# Nanobody designs against a DUF2947 family protein

The target was a DUF2947 family protein from Oceanospirillaceae.

Target sequence: MSNYVPLSSFSKSWVFNRQDPFVSEEDKREIKWLSESKAADIWRDYISANHLHPELLKEEDWVVDTANEAGREAWEPRWESEEESLPDFVVEHLSHWGDDTKVFYCCSSDIVFETTWGVFKRTWKAFLFLDNGPVLVGRKKKQGVQFCTDGFARVLNRPV

Starting nanobody, numbered sequentially along the chain: QVQLQESGGGLVQAGGSLRLSCAASGNIFSRRNTGWYRQAPGKEREFVASITVDDSIYYADSVKGRFTISRDNAKNTVYLQMNSLKPEDTAVYYCAVLRLGITTAVADVKYWGQGTQVTVSS

Predicted structure:
């Protein structure tokens, strides 16, 4: 059984098919929707063993623990503007991720997308139509970013 | 920062029509759910109509069949065509930008316009 499900079968796949923001067919091919079982593995390993959605995370989860937050700034103004790049403070926090670094866009324990950091930097505005508190993490990386429903992006480090 | 500016309000006789426009800075209307709300004197602000980024449209029961919401993404403008106006439609009308997934809730409006007065005389 594949770890991937066709992106076109995702109920909100329209977010990747807009004229604005545009996602190229080349980039879309690199956006992988994970099977539920694989999504659950990634969520458990990177986000929470105990809580299944960003709204349910508690202080014992590293993501919401304030000790792990290195900063926060608004993401929505950049998203709403003509500027295509991610907010500078997000890019700076993730500055040692290479373009080929695998990343996971974690919406919930059963909805996780895999792509590369390079593709995510080009396509982040399409991803952020899925904006109910998703957490971006890198494979085998300690850095992360949560795009919160209040409009702030929290840059994070997983504890050692 | 998003700025919303309504226009097209005024005084009209019952049975008449008005067309409201809402212009915005940036590409907001192609990227956010948007809507129209209204507030009559002494009343709470209430939902009128909304249009989602994927073109779903919702109306309050009191305006259904008489009002039409539309969007022109090239002009970054949202419209409210109001036909068969009644005195009870008298209110300040507000353009609004919503969170994704929100279609009617006042509490979840992200940005409000300044409002435009509509007065329907009997």

All structures and effects on binding were computed, not measured.

## Design 1: Arg31 to His

Changing the nanobody's Arg31 to His, in CDR1, was predicted to be deleterious. Neither this variant nor the starting sequence had a reliable binding pose, so contacts could not explain the difference. The starting sequence remained the reference, the best design so far.

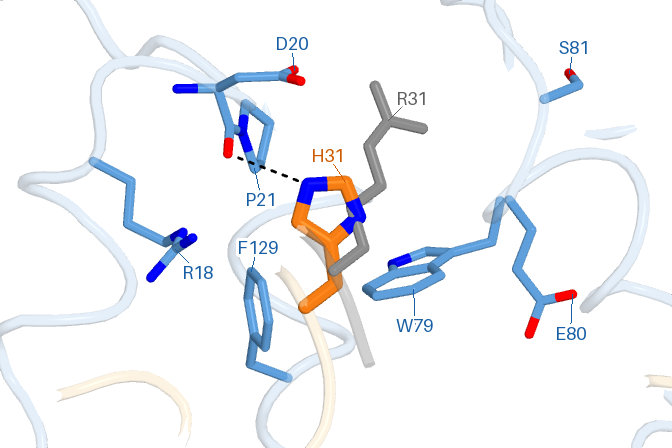
Arg31 to His near target Asp20, Trp79 and Phe129, with the old side chain in gray, the new one in orange and target residues in blue. Each close-up shows one of several predicted models, with close polar atoms joined by dashes; only those that persist from model to model count as bonds in the text.

## Design 2: Leu100 to Arg

Predicted affinity increased with Leu100 to Arg in CDR3. The nanobody now settled into a defined pose, in which Arg100 formed a salt bridge with target Asp131 and lay against target Thr149. A long, positive side chain probably anchored the loop to this acidic patch in a way leucine could not. This design became the reference.

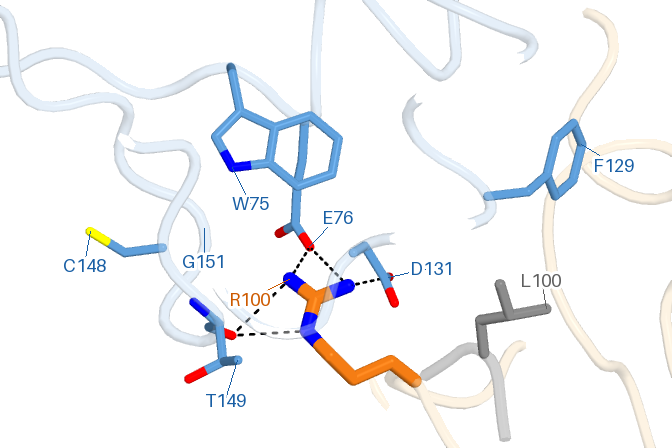
Leu100 to Arg near target Glu76, Asp131 and Thr149.

## Design 3: Arg99 to Phe

The neighboring CDR3 edit, Arg99 to Phe, was expected to hurt. Arg99 had only grazed target Glu76, and the phenylalanine made no lasting contact with the target. Losing a positive charge near an acidic surface may have mattered, but the contacts offered little evidence. The edit was dropped.

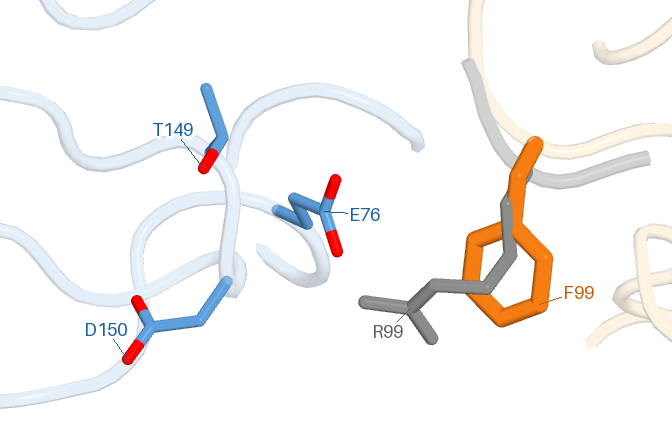
Arg99 to Phe near target Glu76, Thr149 and Asp150.

## Design 4: Arg31 to Tyr

Arg31 to Tyr in CDR1 was predicted to be beneficial. The arginine had formed a salt bridge with target Asp20, touched Pro21 and Trp79, and hydrogen-bonded to the Trp79 backbone, but it also sat close to the target's positive Lys125.

Tyrosine hydrogen-bonded to Asp20 and packed more broadly, against target Pro21, Trp79, Glu80, Lys125 and Phe129. Filling this partly aromatic site while removing the charge repulsion apparently outweighed the lost salt bridge and a lost hydrogen bond from binder Ser30 to Asp20. The new reference carried Tyr31 and Arg100.

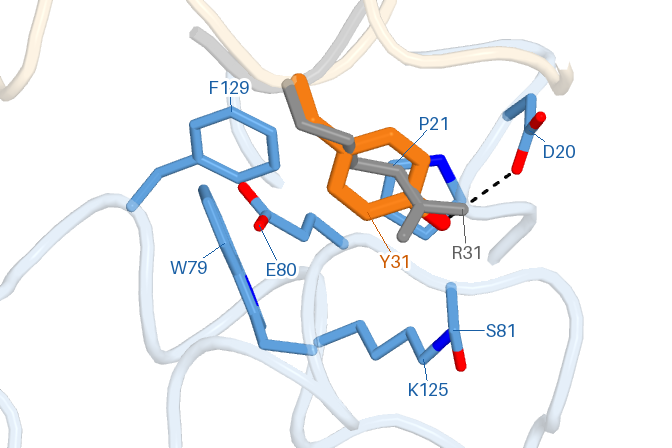
Arg31 to Tyr among target Asp20, Pro21, Trp79, Lys125 and Phe129.

## Design 5: Tyr31 to Arg and Tyr111 to Phe

Pairing Tyr31 to Arg in CDR1 with Tyr111 to Phe in CDR3 gave a design far inferior by the score, with no reliable pose. The edits removed both the ring at position 31 and the hydroxyl through which Tyr111 had hydrogen-bonded to target Glu80. Design 2 had held a pose with Arg31 and differed only at position 111, which suggested that this hydroxyl mattered. Neither edit was kept.

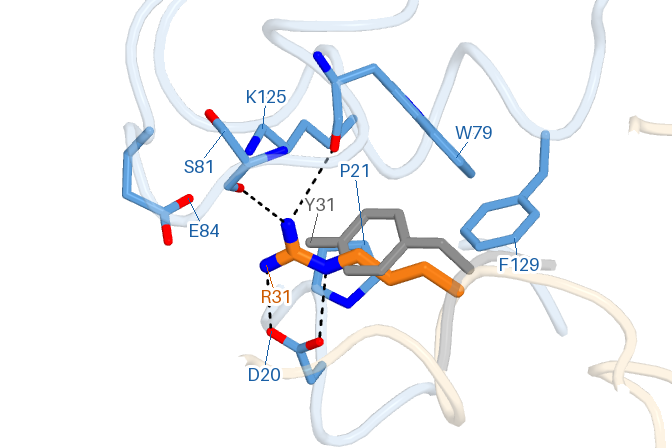
Tyr31 to Arg near target Asp20, Trp79, Lys125 and Phe129.

## Design 6: Val53 to Asp

Predicted affinity decreased sharply with Val53 to Asp in CDR2. The valine had rested against target Trp14 and Phe129, with its backbone hydrogen-bonded to target Arg18. The variant had no dependable pose, plausibly because a carboxylate is costly to bury against two aromatic rings. Val53 stayed.

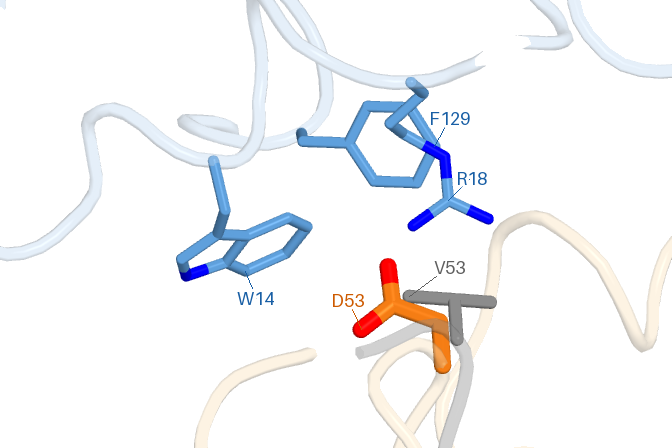
Val53 to Asp near target Trp14, Arg18 and Phe129.

## Design 7: Tyr31 to Arg and Gly101 to Tyr

Tyr31 to Arg, this time with Gly101 to Tyr in CDR3, was predicted to be deleterious. Arg31 regained its salt bridge with target Asp20 but again lay near Lys125. Tyr101 reached target Trp14, where the glycine had made no stable contact.

Meanwhile, binder Arg100 lost its salt bridges to target Glu76 and Asp131 and its hydrogen bond to the Thr149 backbone, gaining one to Asn132 instead. The bulkier neighbor may have displaced it, although the cost could not be divided between the edits. The reference was unchanged.

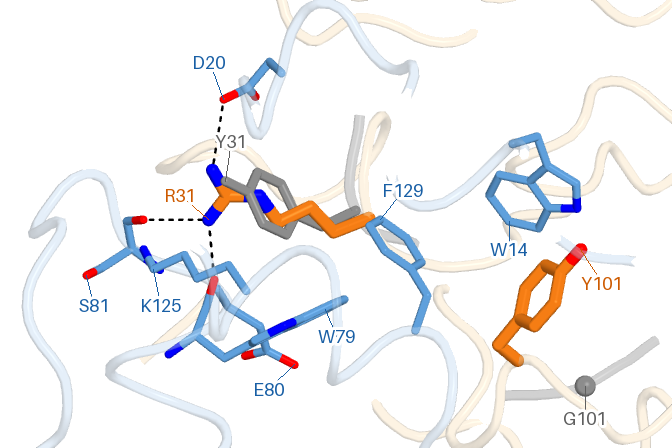
Tyr31 to Arg and Gly101 to Tyr, with target Trp14, Asp20, Trp79 and Lys125.

## Design 8: Ile28 to Asn and Arg32 to Gly

Two CDR1 edits, Ile28 to Asn and Arg32 to Gly, were together expected to hurt badly. Ile28 had leaned on target Glu80, while Arg32 had formed salt bridges with Glu76 and Glu80 and touched Trp79. The variant lacked a reliable pose. Either edit could have loosened the hold on this helical stretch of the target, and both were discarded.

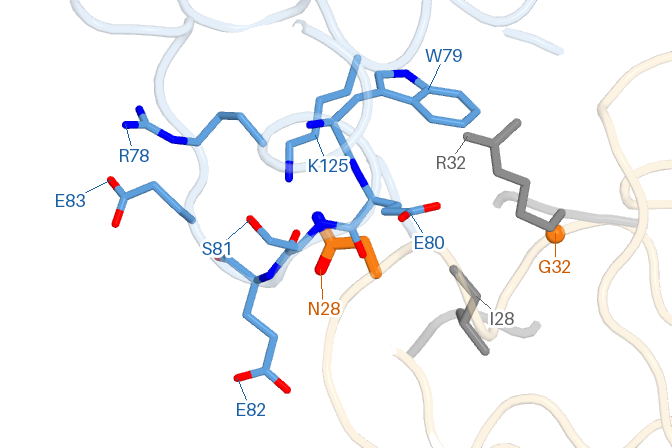
Ile28 to Asn and Arg32 to Gly, with the variant overlaid on the reference pose near target Trp79, Glu80 and Glu82.

## Design 9: Arg32 to Tyr and Ile102 to Ala

With Arg32 to Tyr in CDR1 and Ile102 to Ala in CDR3, predicted affinity increased greatly. Tyr32 replaced the salt bridges to target Glu76 and Glu80 with hydrogen bonds, and packed against both glutamates as well as Trp79. Binder Arg100 gained packing on target Trp75, Glu76 and Trp79 while giving up packing on Thr149, and binder Val53 lost its backbone hydrogen bond to target Arg18.

Position 102 made no lasting target contact before or after. The contacts therefore pointed toward Tyr32, but an indirect effect of Ala102 on the loop could not be excluded. Both edits entered the reference.

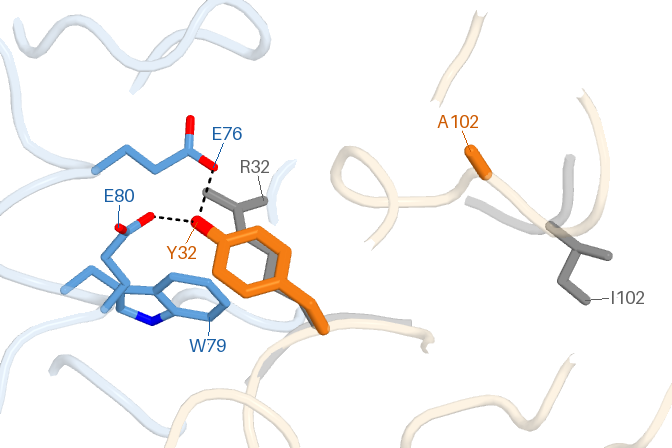
Arg32 to Tyr and Ile102 to Ala, with target Glu76, Trp79 and Glu80.

## Design 10: Arg100 to His

Arg100 to His was predicted to be strongly deleterious. The arginine had bridged target Glu76 and Asp131, hydrogen-bonded to the Thr149 backbone and packed on Trp75 and Trp79. Histidine touched only Trp79 and Asp131, hydrogen-bonding to the latter, and binder Tyr111 lost its hydrogen bond to target Glu80. Shorter and mostly uncharged, histidine seemed unable to span the two acids. Arg100 was retained.

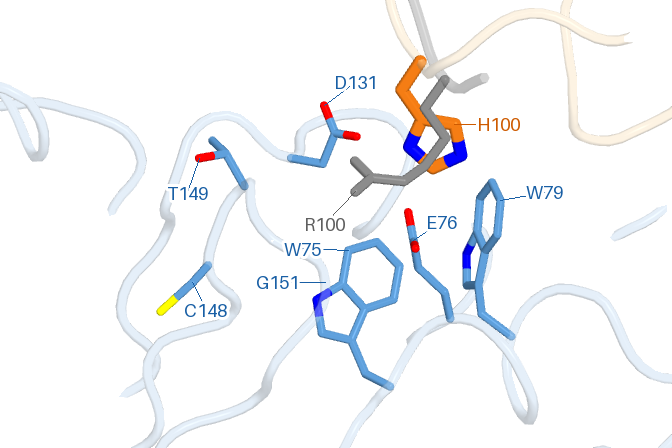
Arg100 to His near target Trp75, Glu76, Trp79, Asp131 and Thr149.

## Design 11: Asp54 to Glu and Arg100 to Tyr

The combination of Asp54 to Glu in CDR2 and Arg100 to Tyr in CDR3 was far inferior by the score. No dependable pose remained. Asp54 had simply rested on target Trp14, whereas Arg100 had made two salt bridges that tyrosine could not reproduce. That loss was the likelier cause, though the edits were not separated. The reference stood.

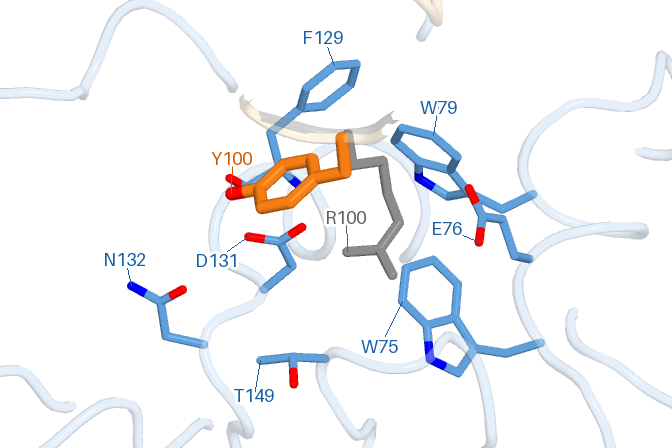
Arg100 to Tyr, with the variant overlaid on the reference pose near target Glu76, Trp79 and Asp131.

## Design 12: Tyr32 to Ser and Arg100 to Lys

Tyr32 to Ser together with Arg100 to Lys brought a large decrease in predicted affinity. Serine lost the tyrosine's contacts with target Glu76, Trp79 and Glu80. Lysine preserved the salt bridges to target Glu76 and Asp131, but not the Trp75 packing or the Thr149 backbone bond. Binder Tyr111 also lost its hydrogen bond to target Glu80. Keeping the charge at position 100 was not enough in this pairing, and neither edit was carried forward.

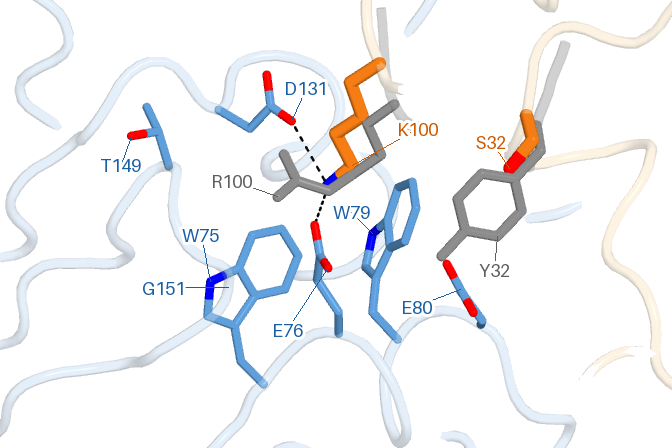
Tyr32 to Ser and Arg100 to Lys near target Glu76, Trp79, Glu80 and Asp131.

## Design 13: Tyr32 to Lys

On its own, Tyr32 to Lys was expected to hurt. Lysine formed salt bridges with target Glu76 and Glu80 but lost the ring's packing on those residues and Trp79. Binder Val53 regained its backbone bond to target Arg18, as it had in designs 10 and 12, without rescuing the result. Position 32 appeared to gain more from a hydrogen-bonding ring than from charge, so Tyr32 stayed.

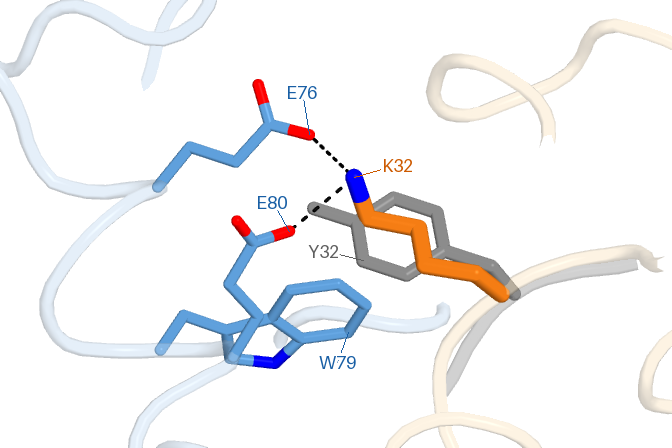
Tyr32 to Lys near target Glu76, Trp79 and Glu80.

## Design 14: Gly26 to Ile and Ser30 to Ala

Gly26 to Ile and Ser30 to Ala, both in CDR1, were predicted to be neutral as a pair. Isoleucine packed against target Glu82, which glycine had only brushed. Position 30 kept its hydrogen bond to target Arg18, a backbone contact that did not need the serine hydroxyl. With no clear gain, the reference was kept.

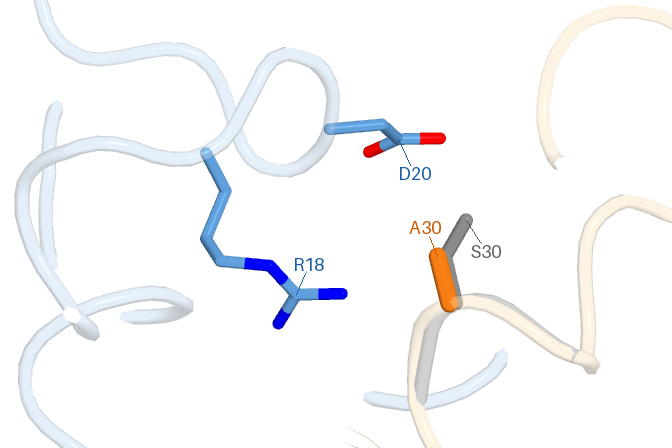
Ser30 to Ala near target Arg18 and Asp20.

## Design 15: Tyr31 to Arg and Asp54 to Val

Predicted affinity decreased when Tyr31 to Arg was combined with Asp54 to Val. Valine packed on target Trp14, as the aspartate had. Arg31 formed a salt bridge with target Asp20, but lost the Pro21 contact and again put a positive charge beside Lys125. Binder Tyr32 and Arg100 also lost hydrogen bonds to target Glu76 and Thr149, respectively. The result agreed with the preference for Tyr31 in design 4, though Val54 may have contributed. Both edits were dropped.

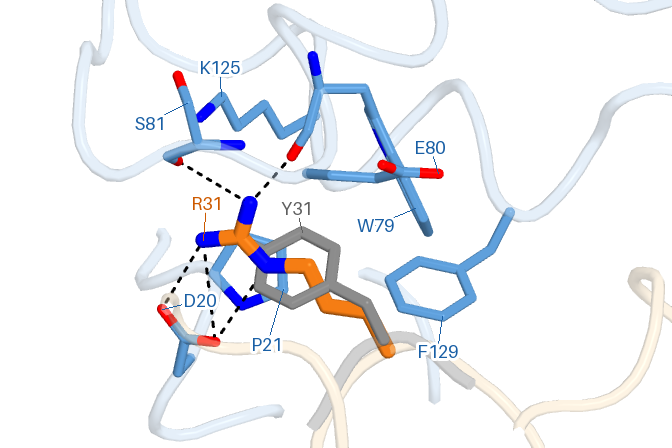
Tyr31 to Arg near target Asp20, Pro21, Trp79, Lys125 and Phe129.

## Design 16: Asp54 to Asn

Asp54 to Asn in CDR2 was predicted to be neutral. Both side chains, similar in size and shape, lay against target Trp14, suggesting that this contact did not depend on the negative charge. The reference kept Asp54.

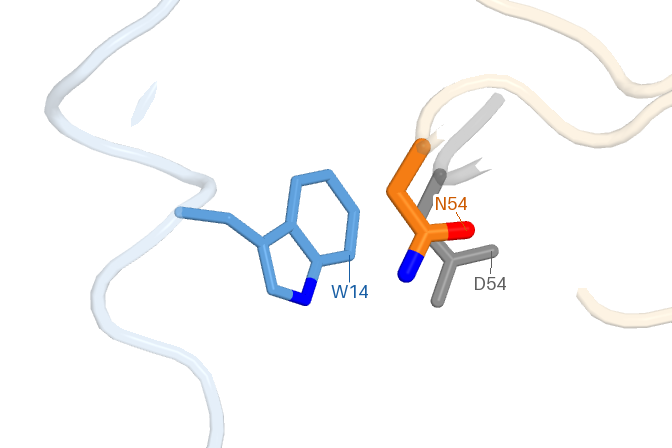
Asp54 to Asn beside target Trp14.

## The final design and what the predictions favored

Design 9 was the best overall, far superior to the start by the score and with a confidently modelled interface. It carried Arg31 to Tyr, Arg32 to Tyr, Leu100 to Arg and Ile102 to Ala.

Final sequence: QVQLQESGGGLVQAGGSLRLSCAASGNIFSYYNTGWYRQAPGKEREFVASITVDDSIYYADSVKGRFTISRDNAKNTVYLQMNSLKPEDTAVYYCAVLRRGATTAVADVKYWGQGTQVTVSS

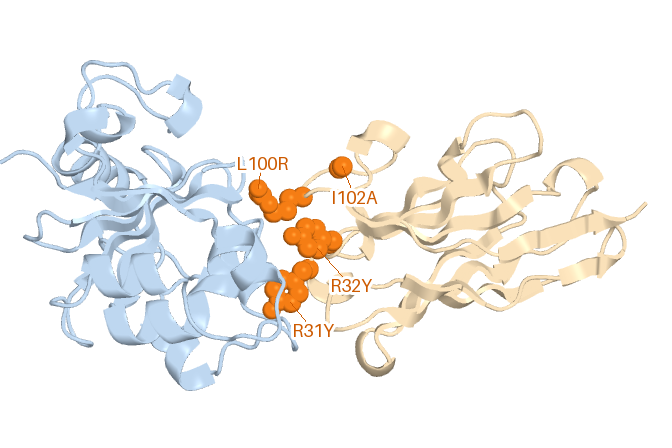
The final complex, with the target in pale blue, the nanobody in pale orange and side chains that differ from the start as orange spheres.

Three binder positions carried the modelled interface, all touching target Trp79. At 100, the predictions favored arginine, which reached both Glu76 and Asp131 and the Thr149 backbone. At 31 and 32, they favored tyrosines, which combined ring packing with hydrogen bonds to target Asp20 and to Glu76 and Glu80, respectively.

Around that core, they supported a hydrophobic residue at 53 against target Trp14 and Phe129, and probably the Tyr111 hydroxyl facing target Glu80. Binder positions 26 and 30 tolerated the pair of edits tried, and 54 accepted asparagine.

The predictions argued against a positive charge beside target Lys125, an acid at binder position 53, phenylalanine at 99, and shorter or uncharged replacements for Arg100. Although the site was acidic, salt bridges alone were not enough: the favored side chains paired their polar contacts with packing on the target's aromatic rings.